# Nanobody designs against 6-carboxy-5,6,7,8-tetrahydropterin synthase

The target, bacterial 6-carboxy-5,6,7,8-tetrahydropterin synthase: MYELTVRSHFDAAHFLKNYQGKCAHIHGHTWQVEVKIRGNNLDETGMLVDFSLVKKNLRAIAGQLDHSLLNDLAFFKDINPTAENISKIIFYKMEESLKEYPVSVNSVTVWESPGAAATFIKDEEEGGE

The starting nanobody: QVQLQESGGGLVQSGGSLRLSCAASRNIIDLLDVGWYRQAPGNQRELVASITAGGRTYYVDSVKGRFTISRDIAENTVYLQMNSLNPEDTAVYYCKGEGWRGGRFYAYWGKGTQVTVSS

Backbone model:
Amino acid sequence: MYELTVRSHFDAAHFLKNYQGKCAHIHGHTWQVEVKIRGNNLDETGMLVDFSLVKKNLRAIAGQLDHSLLNDLAFFKDINPTAENISKIIFYKMEESLKEYPVSVNSVTVWESPGAAATFIKDEEEGGE
Amino acid sequence: QVQLQESGGGLVQSGGSLRLSCAASRNIIDLLDVGWYRQAPGNQRELVASITAGGRTYYVDSVKGRFTISRDIAENTVYLQMNSLNPEDTAVYYCKGEGWRGGRFYAYWGKGTQVTVSS
């Protein structure tokens, strides 16, 4: 079993509904993102999957979020854009982007600040339509 | 069930323009984040441009200034205006709608429309 790690970041604002505290007001972060991808089979060049491809896909996802108010995304219409929910959304976007490769997304970690991160790991029973 | 249908592809000379349309089968285009992707032969499908439900747009560097994504809620359609086309833009173009409902992620893909740019 091999695991690849790729990282990116984006700058975005958010606020939390039904919350009492500073996060109830619009504020911004530089969100750090880490994606871990697993598989067993190397190609003939010895790669599980090309880092350039994985980083390109993650950068595209980060670009969709960058310089935005996260609350305006369809994903966050009915749920708060917390680090937990952001990591989950990026997980599914990455999973979809790599579906034609013989690899799986193991986890996505999102840092709201250097000292605070959330990691999403999919339970097998939560598979979508 | 939601379905997306692309149209507007075709053959065009280098430097020309095309407008692609992505129509949704249900009145939900304003509830989705929509992206245009393209796939050239032998390559992976890649994001080209996207528009969020709130109207924010994003473009990859290779199309910035040449392509414009927009949404018309009344027509239940997302458009991709492609100007200054070159042979490297030749690909099948797909639209993808993404949403989050009831705690679940949904992705909807169209069937694709061929764009061919001759030199």
């Amino acid at each position: 079993m091999y695991e690849l790690t790729v990282r990116s970041h984006f700058d975005a604002a958010h606020f939390l509904k039904n919350y009492q505290g500073k996060c109830a007001h619009i504020h911004g972060h530089t969100w750090q993102v880490e994606v871990k991808i697993r598989g067993n089979n190397l190609d003939e060049t010895g790669m599980l999957v090309d880092f350039s491809l994985v980083k390109k896909n993650l950068r595209a996802i980060a670009g969709q979020l960058d310089h935005s108010l996260l609350n305006d995304l369809a994903f966050f219409k009915d749920i708060n854009p917390t680090a937990e929910n952001i990591s989950k959304i990026i997980f599914y976007k990455m999973e979809e982007s790599l579906k034609e490769y013989p690899v799986s997304v193991n986890s996505v970690t999102v840092w709201e600040s250097p000292g605070a991160a959330a990691t999403f790991i999919k339970d097998e029973e939560e598979g979508g339509e | 069930q939601v379905q997306l249908q692309e149209s507007g592809g075709g053959l065009v000379q280098s430097g020309g323009s095309l407008r692609l349309s992505c129509a949704a089968s249900r009145n939900i285009i304003d509830l989705l984040d929509v992206g245009w992707y393209r796939q050239a032969p032998g390559n992976q499908r890649e994001l080209v441009a996207s528009i969020t439900a709130g109207g924010r747009t994003y473009y990859v560097d290779s199309v910035k200034g040449r392509f414009t994504i927009s949404r018309d809620i009344a027509e239940n359609t997302v458009y991709l205006q492609m100007n200054s086309l070159n042979p490297e833009d030749t690909a099948v173009y797909y639209c993808k709608g993404e949403g989050w409902r009831g705690g679940r992620f949904y992705a909807y893909w169209g069937k694709g429309t061929q764009v061919t740019v001759s030199s």

The site on the target combined helical residues, including Gln64, Tyr92, Lys93 and Glu96, with loop residues, notably Asp66 to Ser68 and Asp72 to Phe75. The nanobody met it with all three CDRs and part of its framework. Residues are numbered sequentially along each chain, without an antibody numbering scheme. Every structure and outcome here was computed, and none was measured.

Design 1. Asp33Ile, in CDR1, was far inferior to the starting nanobody by the score. Asp33 had rested against the target's Ala74 and hydrogen-bonded to its backbone. Isoleucine's side chain cannot make that bond, which may explain why the complex could no longer be modelled with confidence.

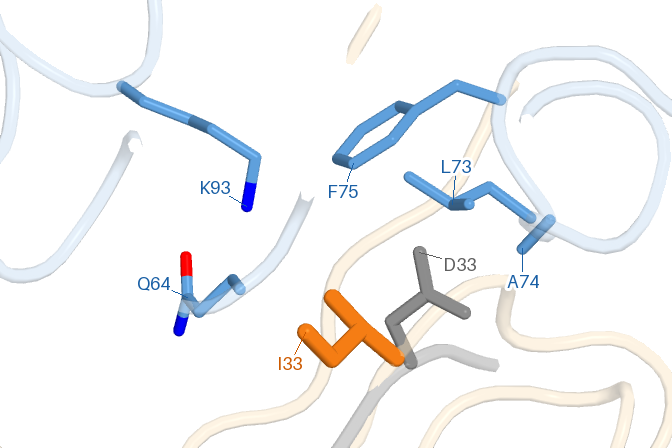
Asp33Ile laid onto the earlier pose near target Leu73, Ala74 and Phe75, with the old side chain gray, the new one orange and target residues blue. In every panel, a dashed line is a polar contact in that particular model; the discussion ignores those that don't recur across predictions.

Design 2. With Gly103Ile, in CDR3, predicted affinity decreased sharply. The glycine had only grazed the target's Lys88, and the variant had no reliable placement. So small a contact hardly explained the loss; perhaps a β-branched residue disturbed the loop's shape.

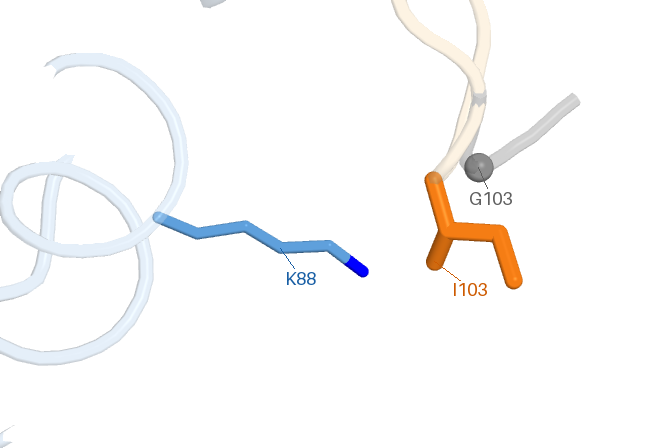
Gly103Ile beside target Lys88.

Design 3. Phe105His, also in CDR3, decreased predicted affinity. Phenylalanine had lain against the target's Phe75 and Tyr92, while the histidine variant's position was uncertain. A smaller, more polar ring probably suited this aromatic patch less well.

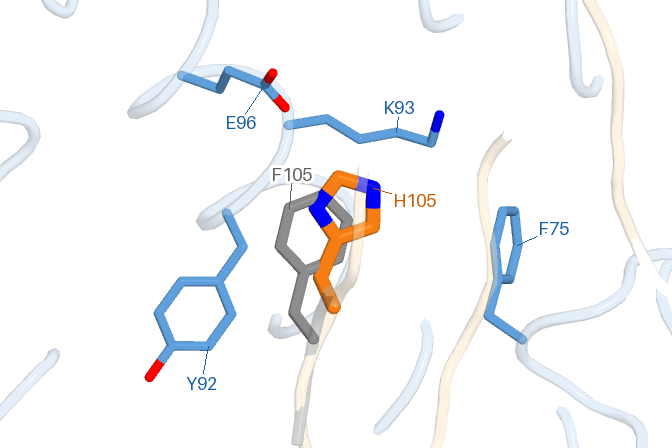
Phe105His with target Phe75, Tyr92, Lys93 and Glu96.

Design 4. Phe105Leu proved far inferior by the score, again without a trustworthy model of the complex. Leucine is hydrophobic but lacks a flat ring, suggesting that the target's Phe75 and Tyr92 needed a broad aromatic face as well. The starting nanobody remained the current lead.

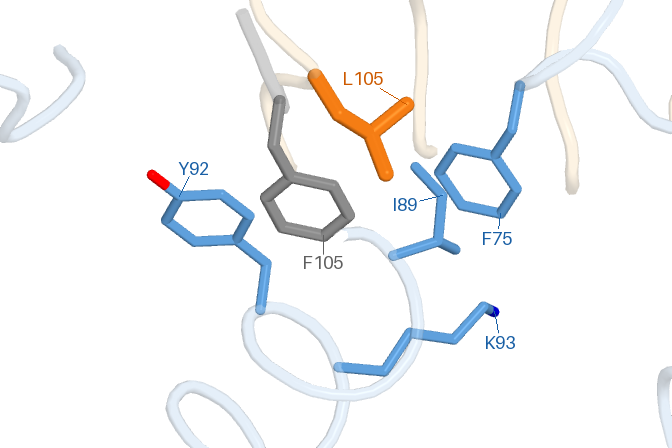
Leu105 from Phe105Leu laid onto the earlier pose near target Phe75, Ile89 and Tyr92.

Design 5. Predicted affinity decreased with Gly54Phe, in CDR2. Glycine had formed a backbone-to-backbone hydrogen bond with the target's Asp72; phenylalanine merely leaned on that residue. The binder's Phe105 also left target Phe75. A side chain here may have hindered the close approach of the two backbones.

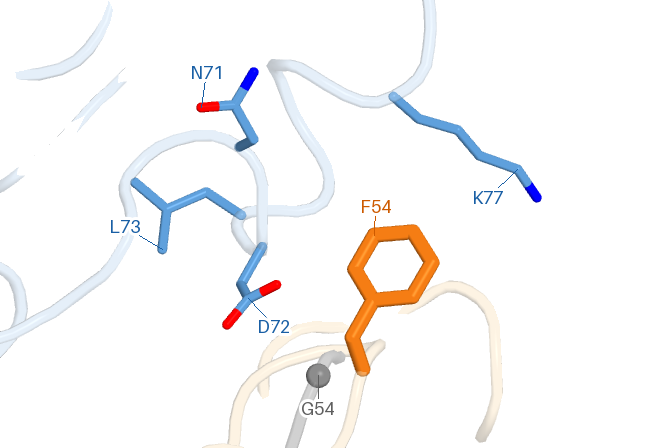
Gly54Phe near target Asn71, Asp72, Leu73 and Lys77.

Design 6. Thr52Asn in CDR2 and Gly99Asp in CDR3 together increased predicted affinity, and both were carried forward in the current lead. Threonine had touched the target's Leu73, and asparagine reached Asp72 as well. Gly99 had brushed target Phe75, whereas Asp99 had no consistent partner. The binder's Trp100 gained target Ala74 but lost Ile79 and Lys88, and its Phe105 traded Phe75 for Glu96. Broader contact with the target loop may have helped, but neither substitution was tested alone.

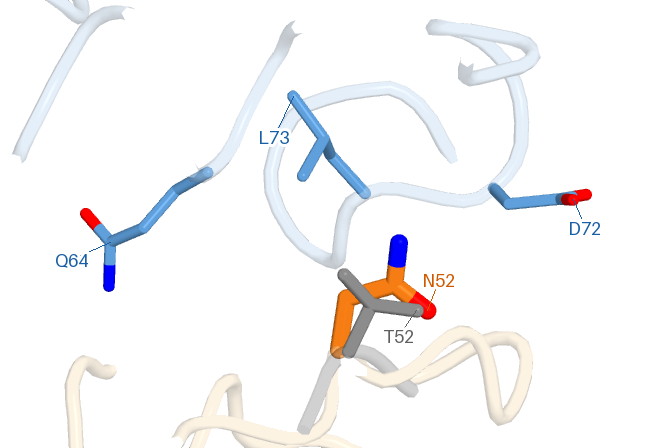
Thr52Asn with target Gln64, Asp72 and Leu73.

Design 7. Gly54Asp with Tyr58Phe, both in CDR2, was far inferior to the current lead by the score. Asp54 lost the backbone bond to the target's Asp72, possibly repelled by its like charge. Tyr58 had covered target Gly63 and Gln64, but phenylalanine kept only Gly63. The binder's Asp33 also lost its bond to target Ala74, and its Lys96 lost a salt bridge to target Glu96. The blame could not be divided between the substitutions.

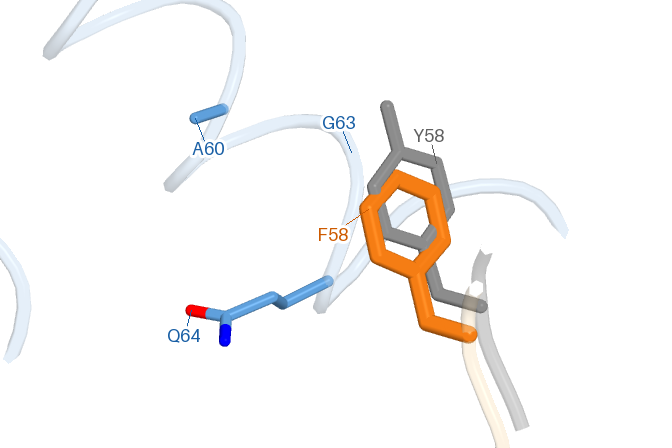
Tyr58Phe near target Ala60, Gly63 and Gln64.

Design 8. Asp33Gln decreased predicted affinity. The longer side chain hydrogen-bonded to the target's Gln64 instead of the Ala74 backbone. The binder's Leu32 picked up target Ala74 and Phe75, but CDR2 lost its hold on Asp72, Leu73 and Ala74. The short aspartate seemed to help keep both binder loops in register.

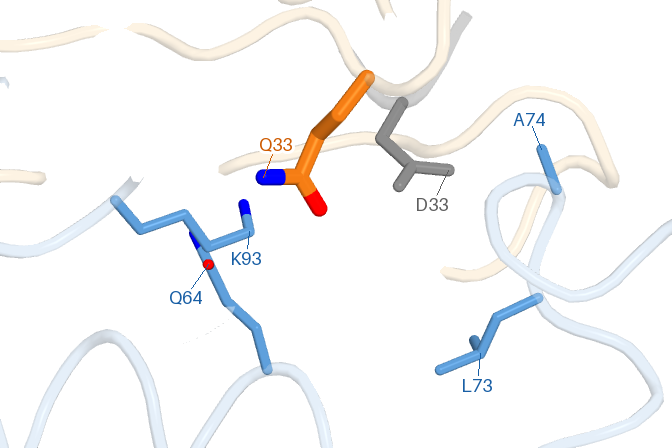
Asp33Gln with target Gln64, Leu73, Ala74 and Lys93.

Design 9. Phe105Tyr was superior by the score and joined the current lead. Phenylalanine had been contacting the target's Tyr92 and Glu96; tyrosine kept both and added Phe75 and Lys93. This apparently outweighed the binder's Asn52 leaving target Leu73 and its Trp100 leaving Ala74. Unlike histidine or leucine, tyrosine retained the six-membered ring, and its hydroxyl plausibly suited the charged edge of the patch.

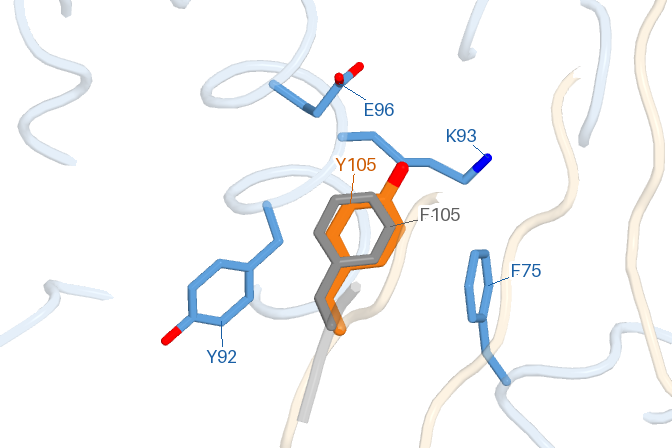
Phe105Tyr with target Phe75, Tyr92, Lys93 and Glu96.

Design 10. Combining Asp33Tyr with Gly54Ser brought a large decrease in predicted affinity. The original residues had supplied hydrogen bonds to the backbone of target Ala74 and Asp72, respectively, and the variant could not be placed confidently. Either substitution might have crowded that target loop.

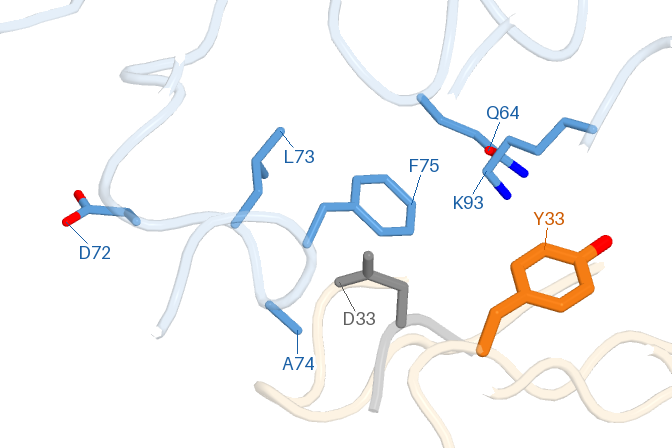
Asp33Tyr near target Asp72, Leu73, Ala74 and Phe75.

Design 11. Asp33Glu with Tyr58Asn was far inferior by the score. Like glutamine before it, Glu33 abandoned the target's Ala74 and hydrogen-bonded to Gln64, so keeping the charge did not preserve the contact. Asn58 only skimmed the helix where tyrosine had rested, and the binder's Leu47 lost target Gln64. Both substitutions may have contributed.

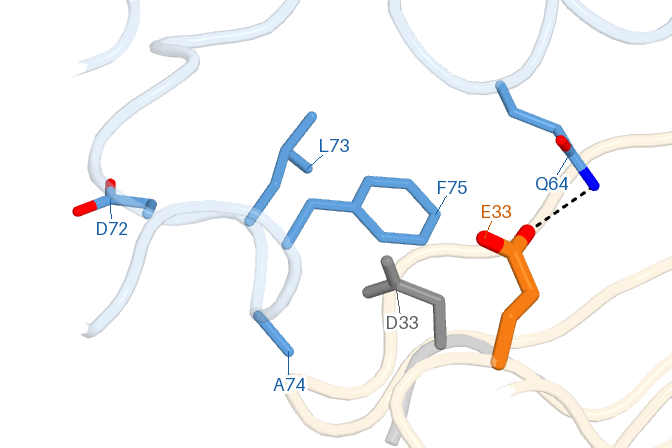
Asp33Glu with target Gln64, Leu73 and Ala74.

Design 12. Predicted affinity decreased steeply with Lys96Pro and Glu98Tyr, in CDR3. The binder's Lys96 had formed a salt bridge with the target's Glu96, while its Glu98 had paired with target Lys93 and touched Phe75. No dependable pose emerged. Removing both complementary charges was a likely cause, though proline could also have distorted the base of the loop.

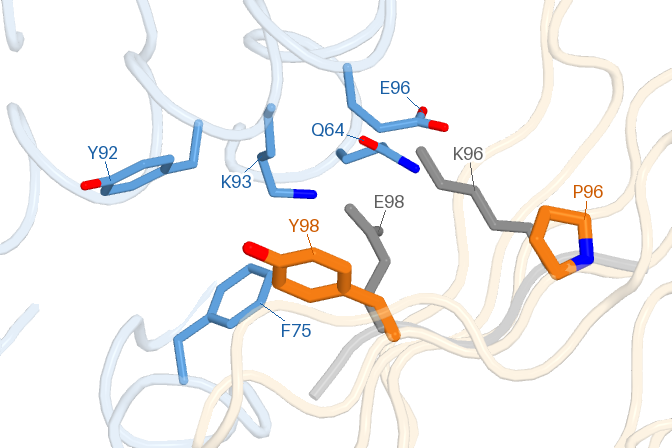
Lys96Pro and Glu98Tyr laid onto the earlier pose near target Phe75, Lys93 and Glu96.

Design 13. Tyr58Arg was far inferior by the score. Arginine kept contact with the target's Gly63 and hydrogen-bonded to the backbone of Gly63 and Asp66, but gave up Gln64. The binder's Ala53 also lost target Ala74. New hydrogen bonds seemingly could not replace tyrosine's fit against the helix.

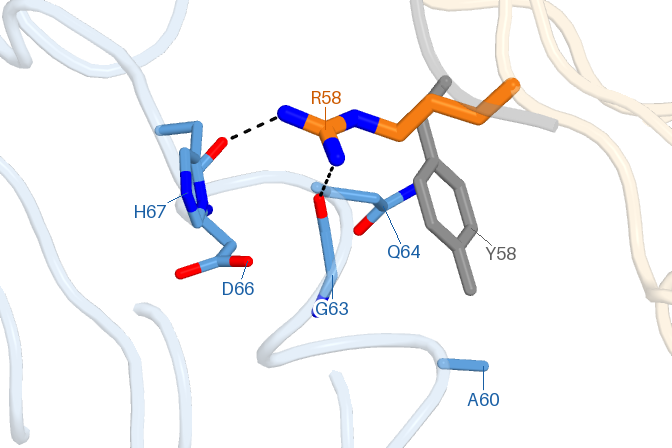
Tyr58Arg with target Gly63, Gln64 and Asp66.

Design 14. Arg56His, in CDR2, increased predicted affinity and was kept in the current lead. Arginine had hydrogen-bonded to the backbone of the target's Asp66 and touched Ser68. Histidine preserved both contacts and also lay against His67, although the binder's Tyr105 lost target Lys93. A compact ring may have fitted this loop better than a long, flexible chain.

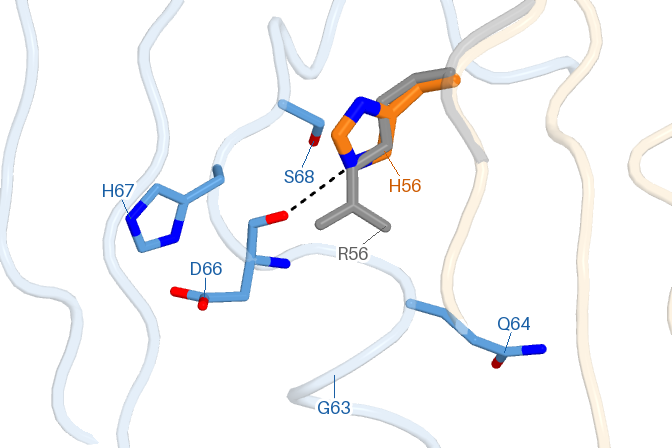
Arg56His with target Asp66, His67 and Ser68.

Design 15. Leu31Ile in CDR1, paired with Tyr58Trp, was inferior by the score. Either residue at binder position 31 only grazed the target's Ala74 and Lys77. Trp58 kept target Gly63 but lost Gln64, and the binder's Glu98 lost Phe75. Tryptophan was the likelier cause, since every replacement of Tyr58 had weakened or lost the Gln64 contact, but it was not isolated.

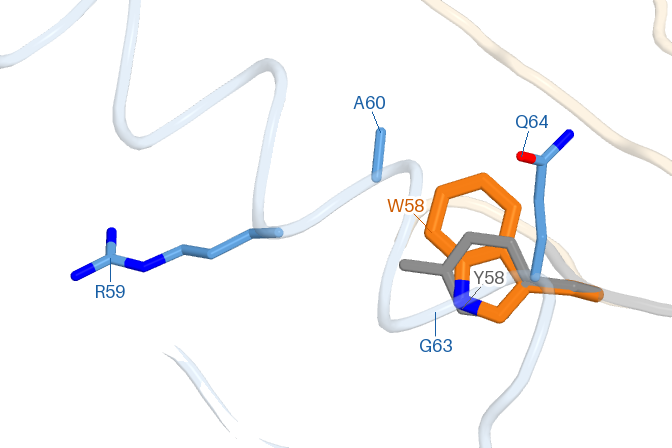
Tyr58Trp near target Ala60, Gly63 and Gln64.

Design 16. Leu31Gln left predicted affinity about the same and was not retained. Like leucine, glutamine stayed at the fringe of the target's Ala74 and Lys77. A salt bridge appeared between the binder's Asp99 and target Lys77, with no evident benefit.

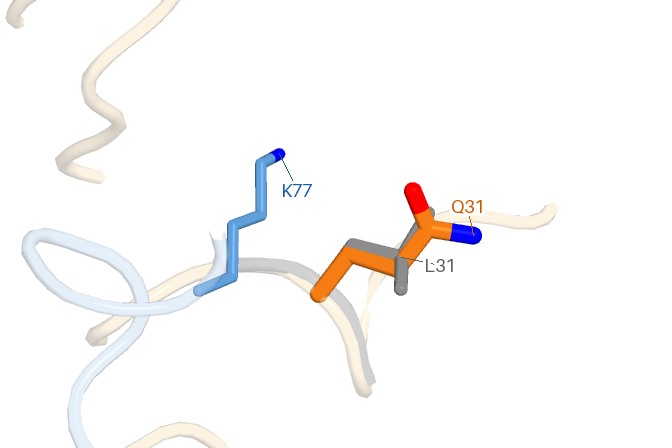
Leu31Gln beside target Lys77.

Design 17. Leu31Glu was roughly level with the current lead by the score and was also left behind. Despite its complementary charge, glutamate formed no salt bridge with the target's Lys77 and made only the same glancing contacts as leucine. This position was probably too peripheral to matter much.

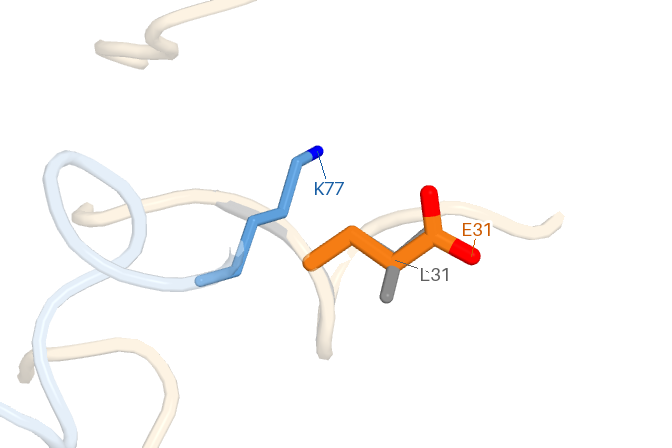
Leu31Glu beside target Lys77.

Design 18. With Gly103His, predicted affinity was essentially unchanged, and the current lead stood. Where glycine had brushed the target's Lys88, histidine rested on Ile79, and the binder's Tyr105 regained target Lys93. Size alone therefore seemed not to explain isoleucine's result here, although the two were tested in different backgrounds.

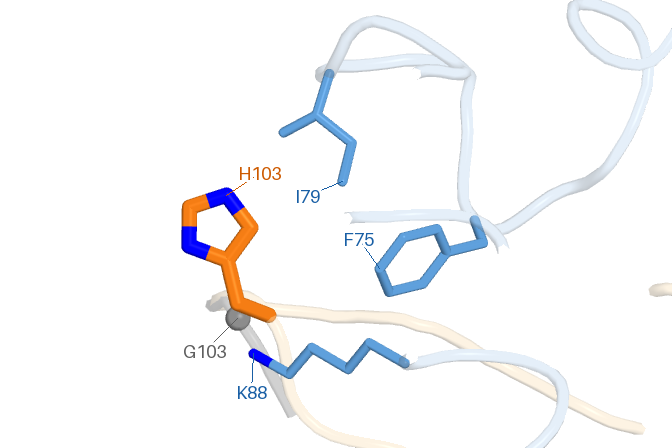
Gly103His near target Phe75, Ile79 and Lys88.

The best nanobody overall was design 14, carrying Thr52Asn, Arg56His, Gly99Asp and Phe105Tyr. It was far superior to the start by the score, and its interface was predicted with confidence.

Its sequence: QVQLQESGGGLVQSGGSLRLSCAASRNIIDLLDVGWYRQAPGNQRELVASINAGGHTYYVDSVKGRFTISRDIAENTVYLQMNSLNPEDTAVYYCKGEDWRGGRYYAYWGKGTQVTVSS

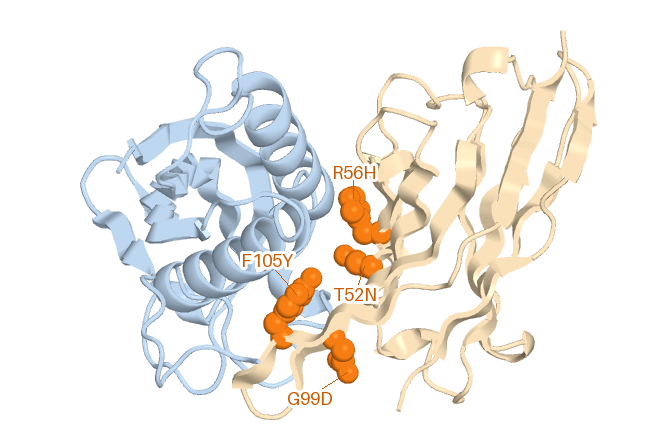
The whole final complex, with the target pale blue, the binder pale orange and the side chains that differ from the start as orange spheres.

What did this target want from a binder? Along the target's Asp72 to Ala74 loop, the predictions favored a short aspartate at binder position 33 and glycine at 54, each hydrogen-bonded to the backbone. They favored histidine at 56 against target Asp66 to Ser68, and tyrosine at 58 across Gly63 and Gln64. On the patch around target Phe75 and Tyr92, they favored tyrosine at 105, alongside Trp100, which was never varied. The binder's Lys96 and Glu98 matched the target's Glu96 and Lys93. Asn52 and Asp99 were favored only as a pair, and neither held a steady contact in the final model. Framework residues Gln44, Glu46, Leu47 and Trp109 completed the interface but went untested.

The predictions argued against longer or hydrophobic residues at binder position 33, a side chain at 54, replacing Tyr58, histidine or leucine at 105, isoleucine at 103, and removing both charges at 96 and 98. Position 31 tolerated glutamine or glutamate. Overall, they favored preserving the backbone hydrogen bonds and salt bridges while refining the fit of the rings around them.